Substitutions in a minibinder against a streptococcal TetR/AcrR regulator

The target was a TetR/AcrR family transcriptional regulator from Streptococcus.

Target sequence: MKVLSKKLVRKPVQKRSLDKINTILAVSKELFAKKNYFNVTTNEIAKEAGISIGTLYSYFSNKEEILSLILKDYNESFIVIFNQLNTSENLELFSSDYKGWIGKLIDNLISLEDKEFHAQIEMLSYSIPEVKEIQDQHNGKMKELTYQCLKHYVGNKEITNLKSISNVLFNFITSIVDEILYSSHSDEEITALRKTSLDCIALILENLLYS

Starting binder sequence: MREEVRRRLREVIRLGASASDAADSESLGRDFAATREFLARFAVEQTDEELRELKAELAEEFDAEARELFDALWDNLDGRRDELLERLERVRRR

Folding the sequences together gives this model.
Amino acid sequence: MKVLSKKLVRKPVQKRSLDKINTILAVSKELFAKKNYFNVTTNEIAKEAGISIGTLYSYFSNKEEILSLILKDYNESFIVIFNQLNTSENLELFSSDYKGWIGKLIDNLISLEDKEFHAQIEMLSYSIPEVKEIQDQHNGKMKELTYQCLKHYVGNKEITNLKSISNVLFNFITSIVDEILYSSHSDEEITALRKTSLDCIALILENLLYS
Amino acid sequence: MREEVRRRLREVIRLGASASDAADSESLGRDFAATREFLARFAVEQTDEELRELKAELAEEFDAEARELFDALWDNLDGRRDELLERLERVRRR
């Protein structure tokens, strides 16, 4: 039988191993968020997780591997939220109430973001090439999801530069979330910013259909 | 080749089981990583049944504490083996 006959089947990891891995990741994420990443040691992680250092190293080679998995898991949580909004039922709502849909997306992104951990990741992306690569791949996935939503919205209408427009919309939404989370604004200013942002997105979307 | 697998596993598990909090953990981490990579390259040449039989055979060599380290090492083997097999398929498609 040829090499291609072997199916790519994910083998289940034992529950005990999963529990230890998840504990290590949770402890490590908290330590990385609270402390300077470079000062966190694998001995410290093992101690906080209640395991021996030998046990930690049977799962992970170094803290960089631990960070990469934490980051991929963190990023996946954003993909899950976006996919929940991209169900067949919600895509129909997008076509009939796209402001409501996008507002829900913005609110979910705001509530999910871990400010301390996210700030560490932004800083580390400038000094750790693997972190930058993981984040670039994540942003590519999010841009593709945005493009698929926009394709559904415009239907069969041929739109020049639809991919570019979807990238601009993704970056705009990301900037809105960042402004709400990290800038000093009153509750009234945040409410106005959110409304104005949705109105701007609506103008772009209406132009796609009626230009 | 099976004997070299046994030798490497015994050594790294012995080091991991005897490590203290004050030990040089980066060196231990490199030893575990090298052992995982060696196992994965060996595993690429084995069937699933052969690996299952080898796991059962090797597990008998370790007491309860060392068994935990062995099981964790072995659980990670399948993922690494699959990665290597995918790389080999990509090379062959060129």
């Amino acid at each position: 039988m040829k090499v291609l006959s072997k199916k790519l089947v994910r083998k289940p990891v034992q529950k005990r191993s999963l529990d230890k891995i998840n504990t290590i990741l949770a402890v490590s994420k908290e330590l990385f968020a609270k402390k300077n990443y470079f000062n966190v040691t694998t001995n410290e992680i093992a101690k906080e997780a209640g395991i021996s250092i030998g046990t930690l190293y049977s799962y992970f080679s170094n803290k960089e591997e631990i960070l990469s998995l934490i980051l991929k898991d963190y990023n996946e949580s954003f993909i899950v939220i976006f996919n929940q909004l991209n169900t067949s039922e919600n895509l129909e709502l997008f076509s009939s109430d796209y402001k409501g849909w996008i507002g829900k997306l913005i609110d979910n992104l705001i509530s999910l973001e871990d400010k301390e951990f996210h700030a560490q990741i932004e800083m580390l992306s400038y000094s750790i090439p693997e972190v930058k690569e993981i984040q670039d791949q994540h942003n590519g996935k999010m841009k593709e999801l945005t493009y698929q939503c926009l394709k559904h919205y415009v239907g069969n209408k041929e739109i020049t530069n639809l991919k570019s427009i979807s990238n601009v919309l993704f970056n705009f939404i990301t900037s809105i979330v960042d402004e709400i989370l990290y800038s000093s604004h009153s509750d009234e200013e945040i409410t106005a910013l959110r409304k104005t942002s949705l109105d701007c997105i609506a103008l772009i979307l209406e132009n796609l259909l009626y230009s | 080749m099976r004997e070299e697998v046994r030798r490497r596993l015994r050594e790294v598990i012995r080091l991991g089981a005897s490590a203290s909090d004050a030990a040089d953990s980066e060196s231990l981490g490199r030893d575990f990583a090298a052992t995982r990579e060696f196992l994965a390259r060996f595993a690429v040449e084995q069937t699933d049944e052969e690996l299952r039989e080898l796991k059962a055979e090797l597990a008998e060599e370790f007491d309860a504490e060392a068994r935990e380290l062995f099981d964790a090492l072995w659980d990670n083997l399948d993922g690494r083996r699959d990665e290597l097999l995918e790389r080999l398929e990509r090379v062959r498609r060129r």

All structures and binding outcomes described here were computed, and none rests on experimental measurement.

The first variant, G16→P + A23→K + L73→N, was a far poorer predicted binder than the starting design and was discarded. No reliable binding mode emerged. Binder L73 had rested against target S58, whereas G16 had only grazed the target and A23 had made no lasting contact. A proline in the first helix or the loss of the nonpolar leucine could each have been responsible.

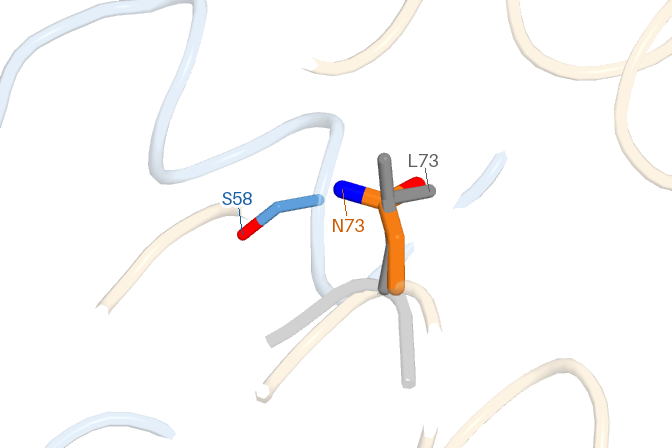
Binder L73→N beside target S58, with the old side chain in gray, the new one in orange and target residues in blue. These views use one predicted model apiece and draw its polar contacts as dashes; the text goes by what most predictions agree on, which may be fewer bonds.

With A72→G, predicted affinity was much higher, and this variant became the parent sequence. The alanine, in the binder's fourth helix, had sat against target S58 and Y59, which the glycine scarcely reached. Meanwhile, binder R36 and the backbone of binder L73 gained hydrogen bonds to the backbone of S58. Removing the methyl group probably let the helix settle closer to the target.

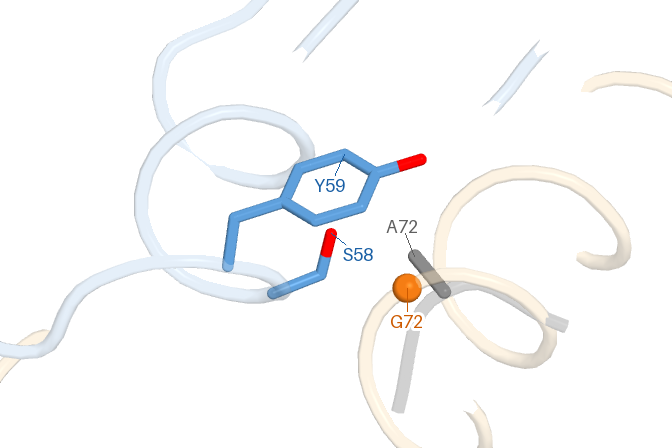
Binder A72→G with target S58 and Y59.

The combination A19→R + D21→E + E68→A was computed to be strongly unfavorable and was dropped. Binder E68 had lain against target K20 and T55 and formed a salt bridge with K20, which alanine could not provide. The loop positions 19 and 21 had little contact before or after. The lost charge pair was thus a plausible cause, although it was not isolated.

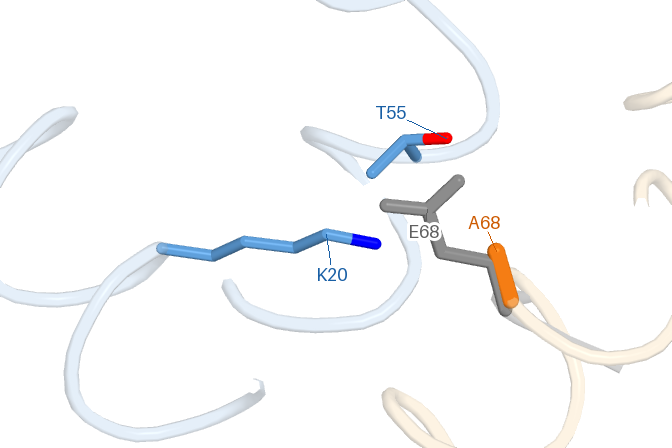
Binder E68→A with target K20 and T55.

Predicted affinity was far lower for A22→Q + S25→N + R36→E, so the parent sequence stood. The variant could not be placed on the target with confidence. Binder A22 had made no persistent contact, but S25 had hydrogen-bonded to target N43 and Y57, and R36 to target S61 and the backbone of Y57 and S58. Glutamate cannot donate hydrogen bonds as arginine does, though the loop substitutions may have mattered as much.

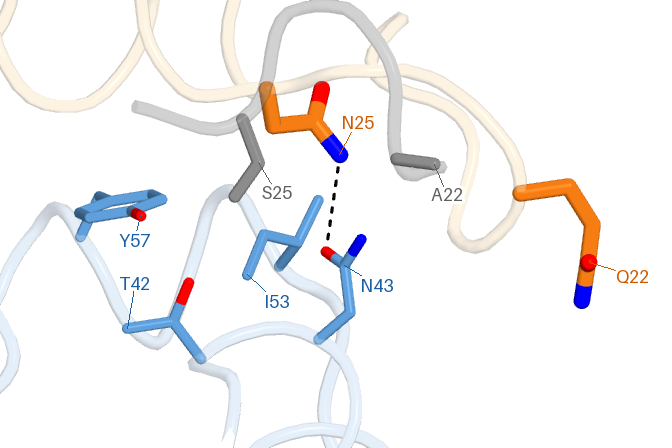
Binder S25→N and A22→Q with target T42, N43, I53 and Y57.

L69→Q + D75→L + N76→M gave a better predicted binder and was adopted as the parent sequence. Binder L75 gave up the aspartate's hydrogen bond to target S17 but lay against both L8 and V13. M76 exchanged a hydrogen bond to the backbone of target Y59 for packing against that residue. Q69 retained contact with target G54 but not T55, and binder F32 now also met G54. Better coverage of nonpolar surface may explain the gain, but no single substitution could be credited.

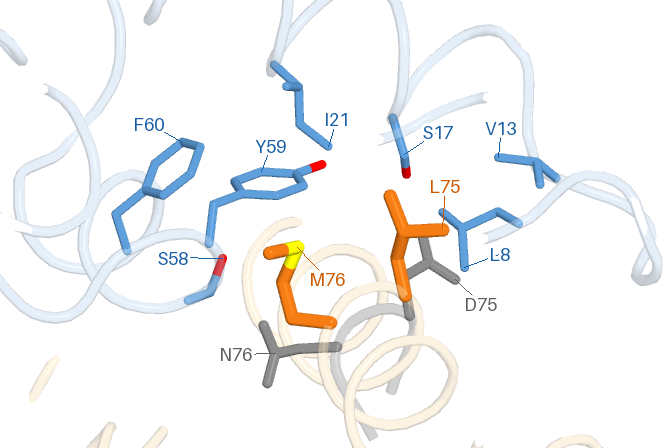
Binder D75→L and N76→M with target residues including L8, V13, S17 and Y59.

R36→K left predicted affinity essentially unchanged and was not retained. Like the arginine in the binder's second helix, the lysine hydrogen-bonded to target S61 and the backbone of Y57 and S58, and it also reached the backbone of Y59. One long, positively charged donor apparently served as well as the other.

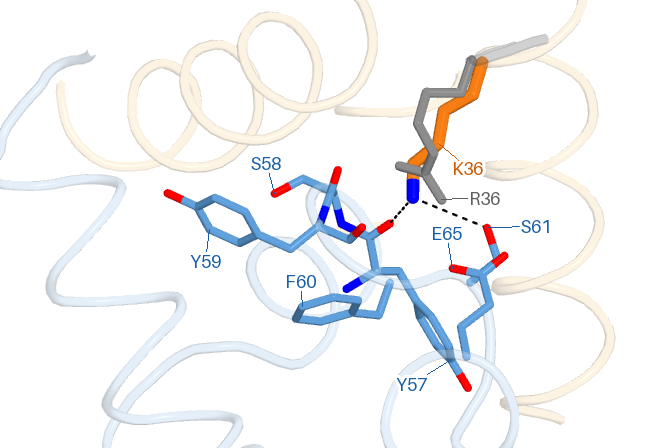
Binder R36→K with target Y57, S58, Y59, F60 and S61.

A22→V was computed to be neutral, and the parent sequence was kept. The alanine had only brushed target N43, and the valine found no lasting partner, as might be expected of a loop position at the margin of the interface. Elsewhere, contacts were redistributed, with binder L75 moving from target V13 to Q14.

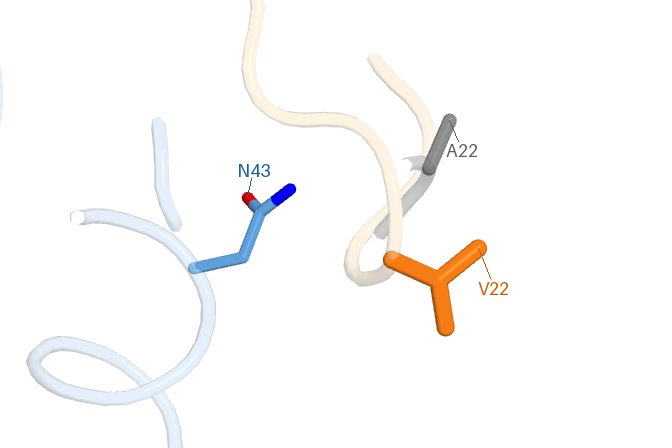
Binder A22→V near target N43, with the old binder laid onto the new pose.

E68→D made a comparable predicted binder and was not carried forward. The shorter side chain still formed the salt bridge with target K20, suggesting that charge mattered more than length here.

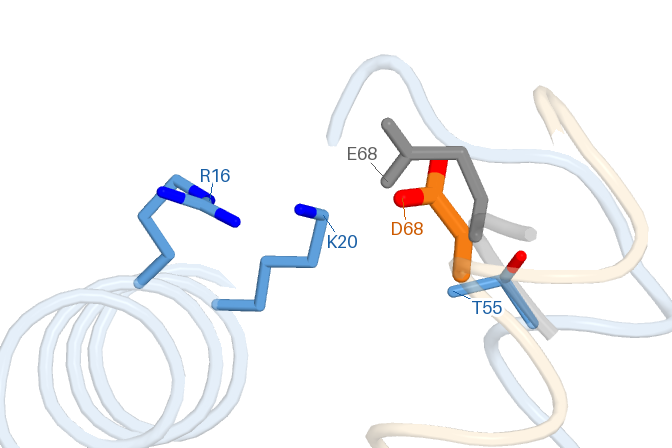
Binder E68→D with target R16, K20 and T55.

For R36→L + D71→L, predicted affinity was much lower, and the pair was rejected. No dependable complex was obtained. Leucine could not supply the side-chain hydrogen bonds of binder R36, while binder D71 had been only loosely associated with target Q14, R16 and S17. Both substitutions put a nonpolar group beside polar target groups, and this variant could not distinguish their effects.

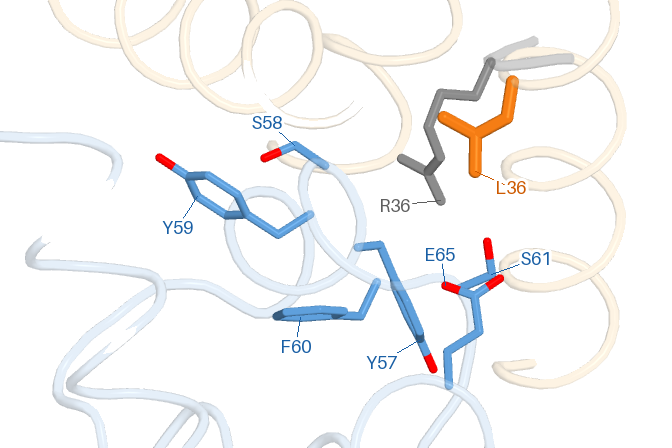
Binder R36→L near target Y57 to S61, with the variant laid onto the earlier design's pose.

L28→A + G29→A was computed to be unfavorable and was set aside. Binder L28, in the second helix, had leaned on target Y57, which the smaller alanine hardly reached. A29 made a new contact with the same tyrosine, but this seemingly did not replace the broader nonpolar surface of leucine.

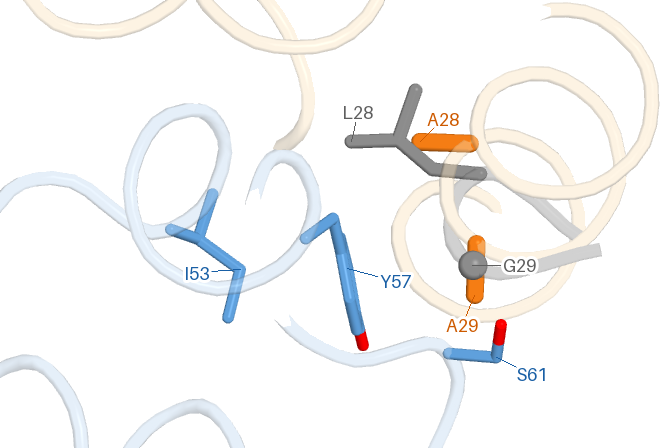
Binder L28→A and G29→A with target I53, Y57 and S61.

L28→Y + E68→D was a much poorer predicted binder and was also discarded. Binder Y28 kept no stable contact with the target, D68 touched target K20 without a salt bridge, and binder L73 lost its packing against target S58. Since E68→D alone had been neutral in the same parent sequence, the tyrosine was the likely cause, perhaps because it could not fit where leucine had lain against target Y57.

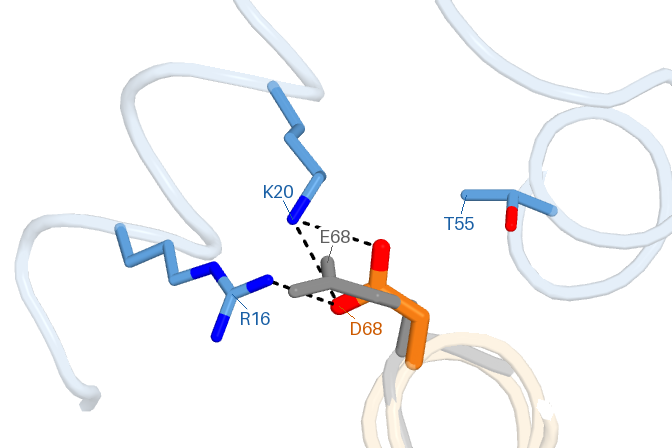
Binder E68→D with target R16, K20 and T55.

Predicted affinity was higher with L15→R + G79→V, which became the parent sequence. Binder G79 had only skimmed target L8, whereas the valine met target L4, extending the nonpolar contacts of the fourth helix. Position 15 had no regular target contact as either residue. A salt bridge from binder D48 to target K11 disappeared, as did a close approach of like charges between binder R81 and K11. The valine offered the most direct explanation, but it was not tested alone.

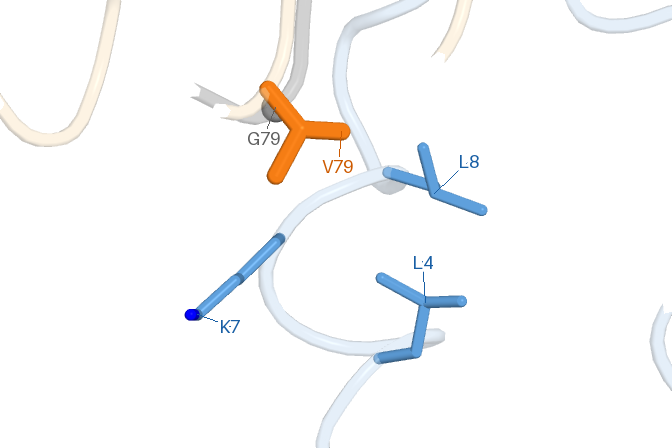
Binder G79→V with target L4, K7 and L8.

F32→I was computed to be highly unfavorable, and phenylalanine was retained. The ring, on the binder's second helix, had spanned target G54, Y57 and S58, while isoleucine reached only Y57 and S58. The binder shifted, and despite new contacts elsewhere, its S25 and L28 lost their hold on Y57 and its Q69 left G54. The broad, flat ring therefore seemed to position the surrounding interface in a way the branched side chain could not.

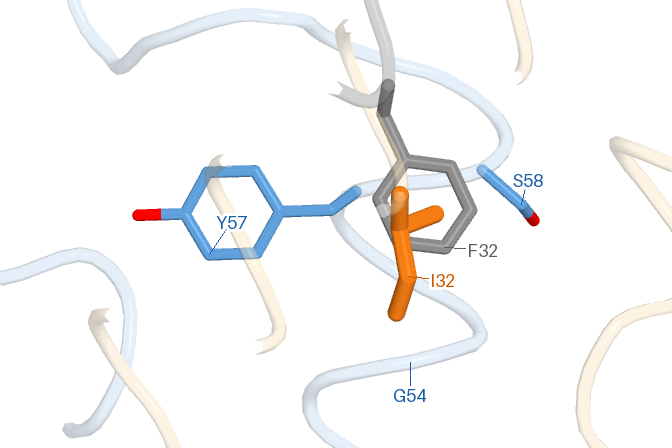
Binder F32→I with target G54, Y57 and S58.

E65→R + Q69→K produced a far poorer predicted binder and was rejected. Binder position 65 had no persistent contact before or after, while K69 hydrogen-bonded to target T55 in place of the glutamine's packing against G54. The binder again moved, losing the backbone hydrogen bond from its L73 to target S58 and the contact of its L75 with target L8. Added positive charge may have been ill suited to this lysine-rich region of the target.

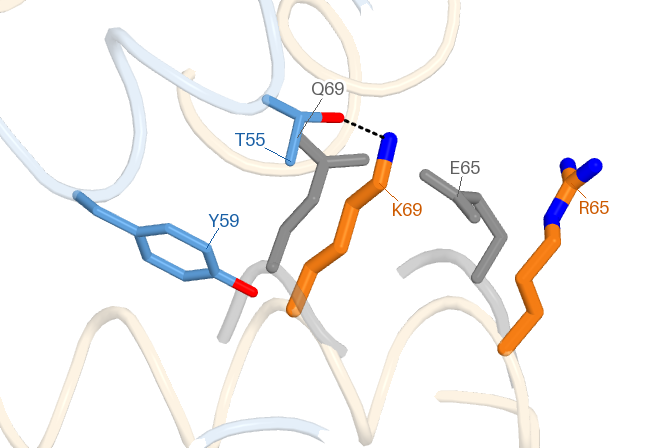
Binder Q69→K and E65→R with target T55 and Y59, the old binder laid onto the new pose.

R36→L on its own left predicted affinity about the same and was not adopted. The leucine lost the arginine's hydrogen bonds and made no lasting target contact, while binder E65 gained a hydrogen bond to target T55. The bonds from R36 thus appeared dispensable in this parent sequence. The earlier result for R36→L + D71→L may instead have reflected D71→L, the combination, or the different parent sequence.

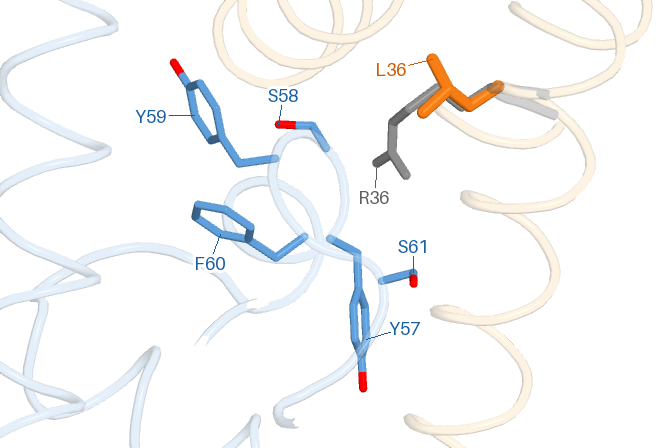
Binder R36→L with target Y57, S58, Y59, F60 and S61.

The best design overall carried L15→R + L69→Q + A72→G + D75→L + N76→M + G79→V. Its predicted affinity was much higher than that of the starting design, and its interface was modelled with confidence.

Final binder sequence: MREEVRRRLREVIRRGASASDAADSESLGRDFAATREFLARFAVEQTDEELRELKAELAEEFDAEAREQFDGLWLMLDVRRDELLERLERVRRR

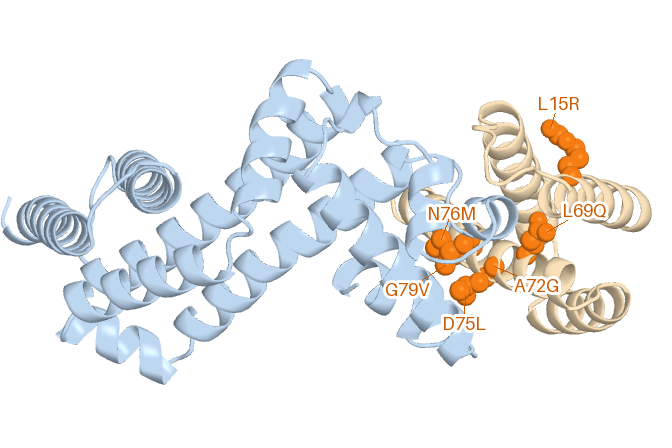
The whole final complex, with the target in pale blue, the binder in pale orange and the side chains that differ from the start as orange spheres.

Taken together, the predictions favored a close fit around target G54, Y57, S58 and Y59. This was provided by binder F32 and L28, supported by backbone hydrogen bonds from S25 and L73, with glycine at 72 apparently making room. They also favored variants with nonpolar residues at binder positions 75, 76 and 79, facing target L8 and V13, Y59, and L4, respectively. Acidic side chains complemented the target's lysines: either glutamate or aspartate at binder position 68 paired with K20, while binder D78 and D82 paired with K11 and E83 with K7, although these last three were never varied. Binder position 36 tolerated lysine or leucine despite its many hydrogen bonds. The predictions argued against isoleucine at 32 and, on the less direct evidence of combined substitutions, against alanine or tyrosine at 28, loss of the acid at 68, and added positive charge at 65 and 69.